Mutating a minibinder against dehydrogenase/reductase SDR family member 6

Target sequence: MGRLDGKVIVLSAAAQGIGRAAAIAFAKEGAQVIATDVNEMKLKELEAYKGIQTRVLDVTKKDQIENLCKEIDRIDVLFNVAGFVHHGTILDCTEADWDFTMNVNVRSMYFMIKTFLPKMLAQKSGNIINMSSVASSIKGVVNRCVYSTSKAAVIGLTKSVASDFIDQGIRCNCICPGTVDTPSLRERIQARPDPEQALKDFLARQRTGRMATAEEVAHLCVYLASDESAYVTGNEHIIDGGWSL

Starting minibinder, 94 residues: REERKRREYKKLLKEADELPDLIKSLFRSILKGHGLDVTTLYYYINAIDDLDYLYGLAMKFYDKAKKIGLEEAVKQFELLAEVVERKRERRRRR

The site had a hydrophobic patch formed by target V38, F84, F100 and V104, with polar residues around it, including Q16, E40, D58, D97 and S184. The binder faced it with helix 3, the preceding loop and parts of helices 2 and 5. All structures and outcomes were computed rather than measured, with each effect judged from a model's assessment of the predicted interface.

The first candidate carried T39->I in helix 3, where the threonine had only grazed target Q16, D37, V38 and N39. It ranked worse than the starting design, which remained the current lead. The isoleucine rested against target Q16, but binder Y43 lost its packing with target D58, as did E72 with target A191. This largely polar spot may suit a hydrophobic side chain poorly.

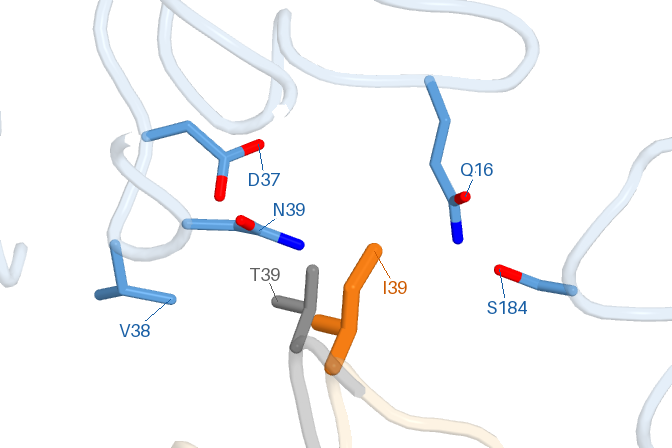
T39->I near target Q16, D37, V38 and N39, with the old side chain gray, the new one orange and target residues blue. Dashes in these pictures mark polar contacts in a single prediction; some don't hold up in repeat predictions, and the text doesn't count them.

E72->H changed a helix 5 glutamate that lay against target A191. Predicted affinity increased, and this became the current lead. The histidine met target P193, the backbone of binder G33 hydrogen-bonded to target R192, and binder D37 reached target R188, while D21 left target A96. Removing a negative charge may have helped the binder settle near target E187.

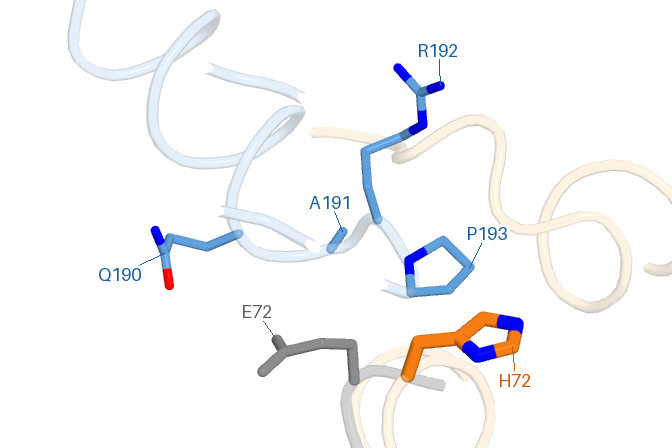
E72->H with target Q190, A191, R192 and P193.

In helix 3, T40->I replaced a threonine resting on target F84. The candidate was more likely to bind, by the model, and the mutation was kept. I40 touched both target F84 and F100, suggesting that a larger, nonpolar side chain fitted these aromatic rings better than one bearing a hydroxyl.

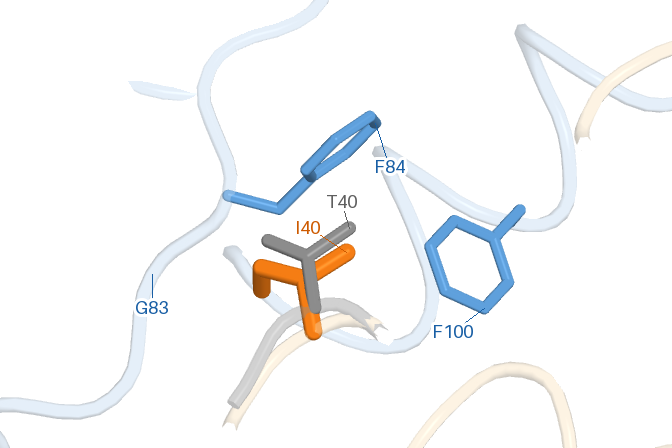
T40->I beside target G83, F84 and F100.

Y43->E altered the helix 3 tyrosine nestled among target V38, D58, V59, T60, F100 and V104. It ranked far worse than the current lead. The binder shifted, leaving the glutamate against target F84 and F100, while Y42 lost target V38 and N39 and N46 lost its hydrogen bond to target D58. A charge was probably a poor substitute for a ring in this mostly hydrophobic pocket.

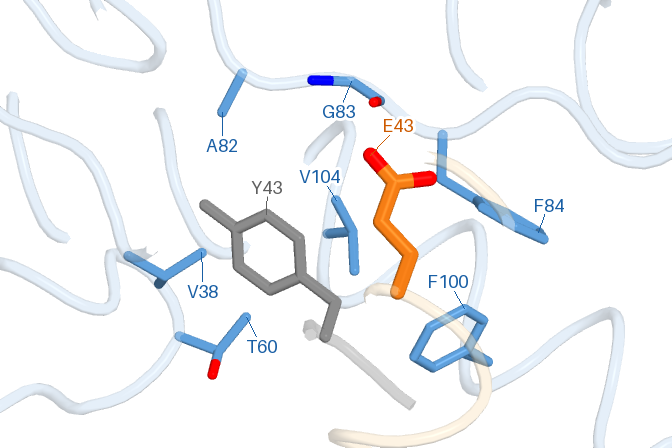
Y43->E among target V38, T60, F84, F100 and V104.

Y43->H put a smaller ring into the same pocket. Predicted affinity decreased sharply, and the tyrosine stayed. The histidine hydrogen-bonded to target D58 and still touched F100 and V104, but no longer packed against V38, V59 or T60. The pocket apparently needed the bulk and reach of tyrosine.

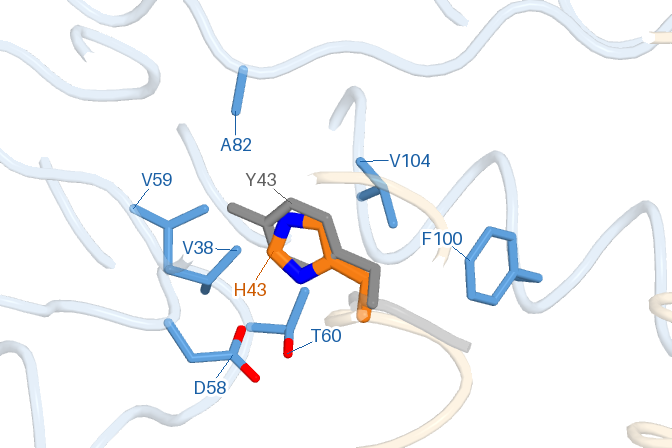
Y43->H among target V38, D58, V59, T60, F100 and V104.

Y44->R changed the neighbouring tyrosine, which leaned on target F100. The mutation was predicted to impair binding severely and was dropped. Arginine also lay against F100, so the contacts did not explain the loss. An uncharged aromatic ring may simply be the better partner for that phenylalanine.

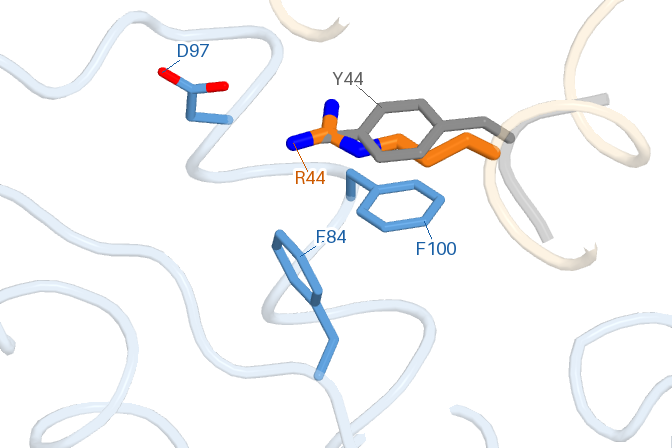
Y44->R with target F84, D97 and F100.

In the binder's loop, H34->E replaced a histidine touching target H87. This candidate was less likely to bind than the current lead, by the model. Glutamate kept the contact, and binder T39 gained a hydrogen bond to target D37, leaving no obvious cause. Possibly the pairing of two rings mattered.

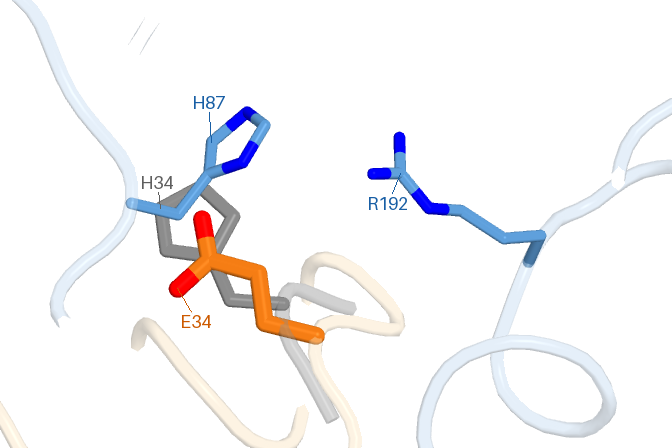
H34->E near target H87 and R192.

R86->K exchanged basic residues in helix 5, where the arginine had just brushed target M41. Predicted affinity was essentially unchanged, and the current lead stood. Lysine made the same marginal contact, consistent with a position on the fringe of the interface.

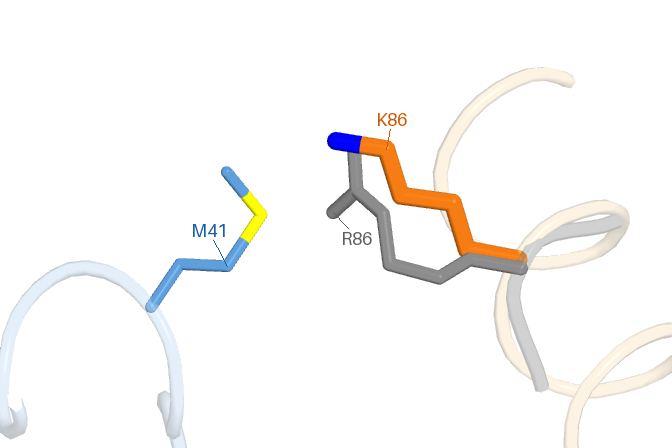
R86->K beside target M41.

One candidate combined I40->F, Y42->L and R90->H. I40 had touched target F84 and F100, Y42 had covered target V38 and N39, and R90 in helix 5 had formed a salt bridge with target E40. It ranked about level with the current lead and was not adopted. F40 met target F84, V85 and R188, L42 kept the tyrosine's partners, and H90 lost the bridge. Each change may have been tolerated, or gains may have offset losses.

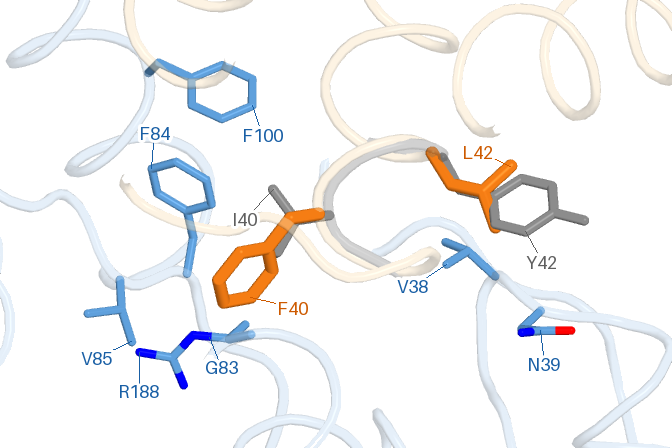
I40->F and Y42->L with target V38, N39, F84, V85, F100 and R188.

S29->Q, M59->K and V83->I came together, in helices 2, 4 and 5, at positions with no consistent target contact. The set was expected to enhance affinity and was carried forward. Q29 skimmed target F84, H86 and D97, while K59 and I83 stayed off the interface. Elsewhere, binder L36 settled on target F84, and H72 gained packing and a hydrogen bond with target E187. The benefit may have been indirect, and no single mutation could be credited.

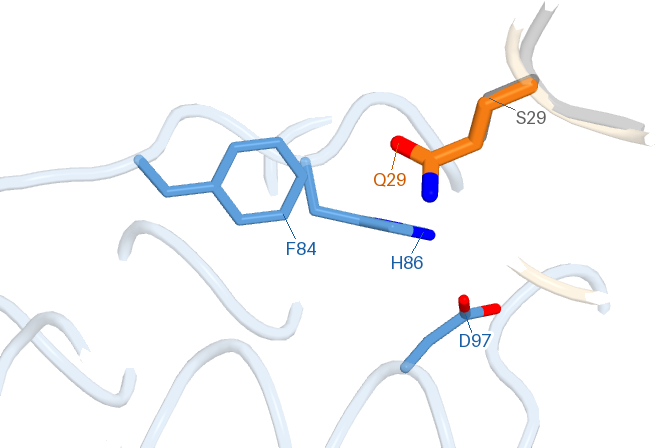
S29->Q near target F84, H86 and D97.

Next came G35->D, D37->R, N46->D and H72->E. In the loop, G35 had lain at the edge of target E187, R188 and A191, and binder D37 had hydrogen-bonded to target Q16 and S184. N46 in helix 3 had hydrogen bonds to target D58 and, through backbone, K61, while H72 had engaged target E187, Q190 and A191. The candidate ranked far worse and was discarded. The model could not place it reliably, so no new contacts could be read. Repulsion between the added acids and target D58 and E187 was one possible cause.

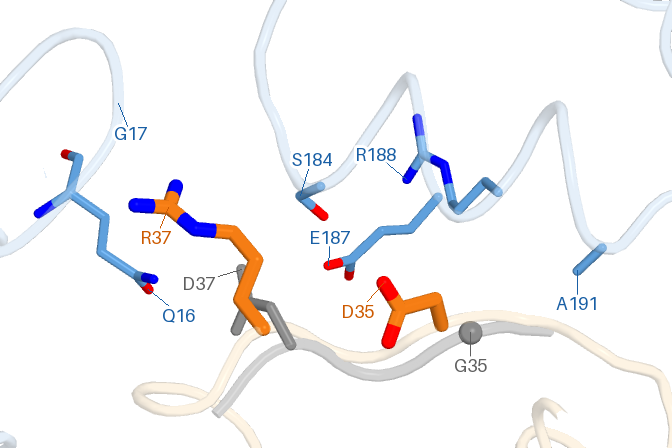
D37->R and G35->D with target Q16, S184, E187, R188 and A191.

D37->R was then made alone, reversing the binder's charge beside target Q16 and S184. It was expected to reduce affinity greatly and was not kept. Arginine hydrogen-bonded to the backbone of target G83 and still touched S184, but the aspartate's hydrogen bonds were gone, along with the links from N46 to target K61 and from H72 to target E187. The short acid seemed to help position the surrounding interface.

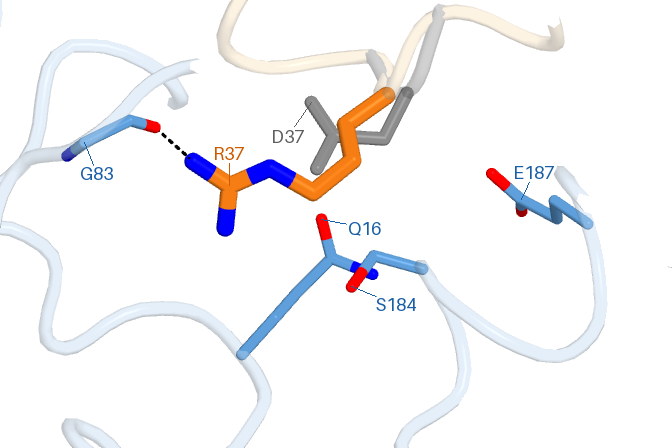
D37->R with target Q16, G83, S184 and E187.

Another candidate joined T39->N and I45->V in helix 3 with V74->A and L79->I in helix 5. Only T39 had approached the target, lightly touching its Q16, D37 and V38. Predicted affinity increased, and all four entered the current lead. Binder N39 kept those faint contacts, the other three made no lasting ones, and binder D37 lost its hydrogen bond to target S184. The contacts did not account for the gain.

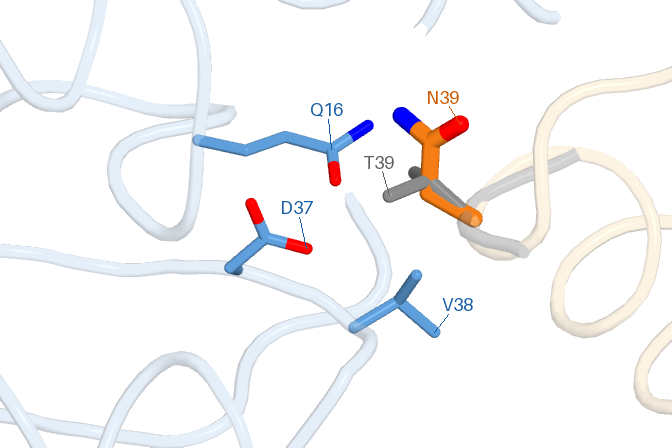
T39->N beside target Q16, D37 and V38.

S25->L, D37->E and R86->V were tried as a set. S25 in helix 2 had hydrogen-bonded to target D97, binder D37 had bonded to target Q16 while resting on S184, and R86 had grazed target M41. By the model, this candidate was far less likely to bind than the current lead. L25 touched target D97 without the hydrogen bond, E37 kept the aspartate's partners, and V86 had no stable contact. A nonpolar group against an acid, or the extra length at position 37, could have been responsible.

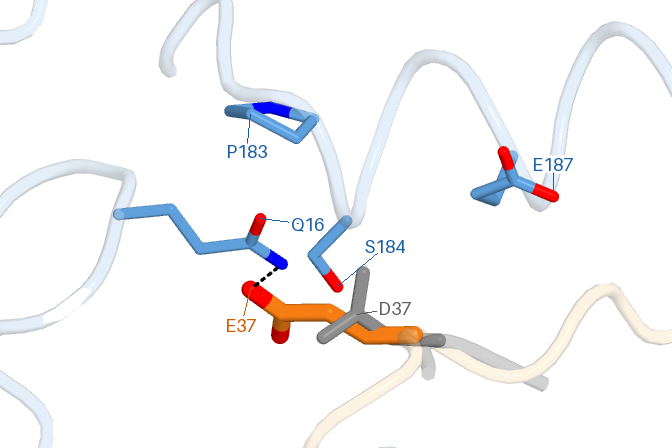
D37->E with target Q16, P183, S184 and E187.

L36->R changed the loop leucine lying on target F84. Predicted affinity fell steeply, so the leucine stayed. Arginine still reached F84, but a hydrogen bond from binder Q76 to target E187 disappeared. The aromatic surface probably favored a compact, uncharged neighbour.

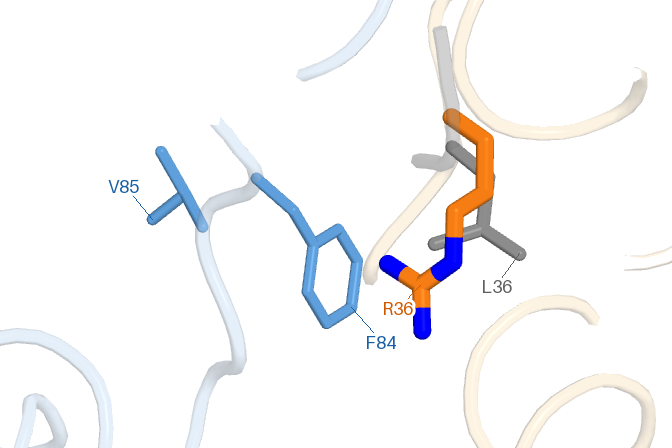
L36->R beside target F84 and V85.

D21->L, Q29->F, G35->Y and N46->Y were introduced together. D21 in helix 2 had only brushed target A96, as had Q29 target F84, H86 and D97, and G35 target E187, R188 and A191. N46 had held its hydrogen bonds to target D58 and K61. The combination was predicted to impair binding strongly and was dropped. F29 packed against target F84 and H86, Y35 against target E187 and R188, and Y46 against target V38 and D58, while L21 stayed marginal. The added packing apparently could not repay the hydrogen bonds lost at position 46 and from H72 and Q76 to target E187.

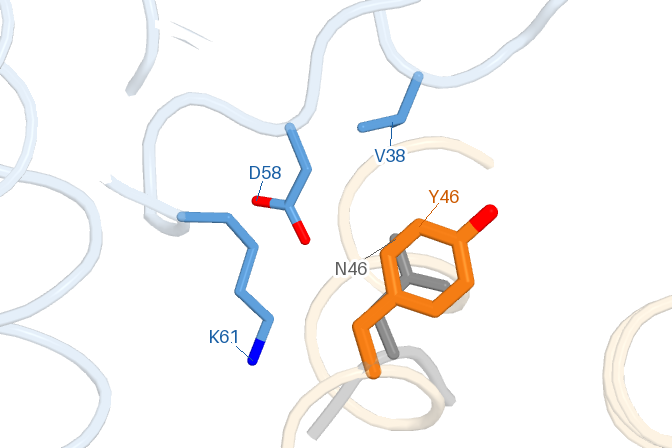
N46->Y with target V38, D58 and K61.

The best design carried S29->Q, T39->N, T40->I, I45->V, M59->K, E72->H, V74->A, L79->I and V83->I. It ranked far better than the start, and its interface was predicted with confidence.

Final sequence: REERKRREYKKLLKEADELPDLIKSLFRQILKGHGLDVNILYYYVNAIDDLDYLYGLAKKFYDKAKKIGLEHAAKQFEILAEIVERKRERRRRR

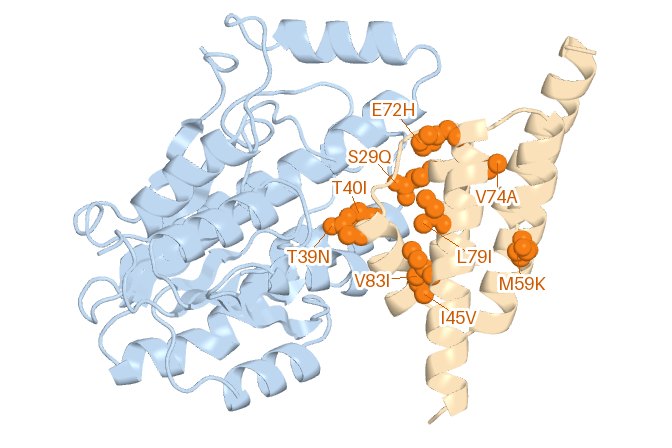
The final complex, with the target pale blue, the binder pale orange and side chains that differ from the start as orange spheres.

The predictions favored a binder that covered the target's hydrophobic patch with uncharged side chains: tyrosine at 43 in the pocket between target V38 and F100, tyrosine at 44 on F100, and nonpolar residues such as I40 and L36 on target F84. Around that core they favored a short acid at 37 facing target Q16, histidine at 34 against target H87, and histidine over glutamate at 72, which ended up joining Q76 in hydrogen-bonding to target E187. The hydrogen bonds from S25 to target D97 and from N46 to target D58 also looked worth keeping, though those positions were changed only in combinations. Position 86 accepted lysine, and 42 and 90 appeared tolerant within one combination. The predictions went against charges in the core, a smaller ring at 43, arginine at 37, isoleucine at 39, and sets of mutations that traded the rim's hydrogen bonds for bulk.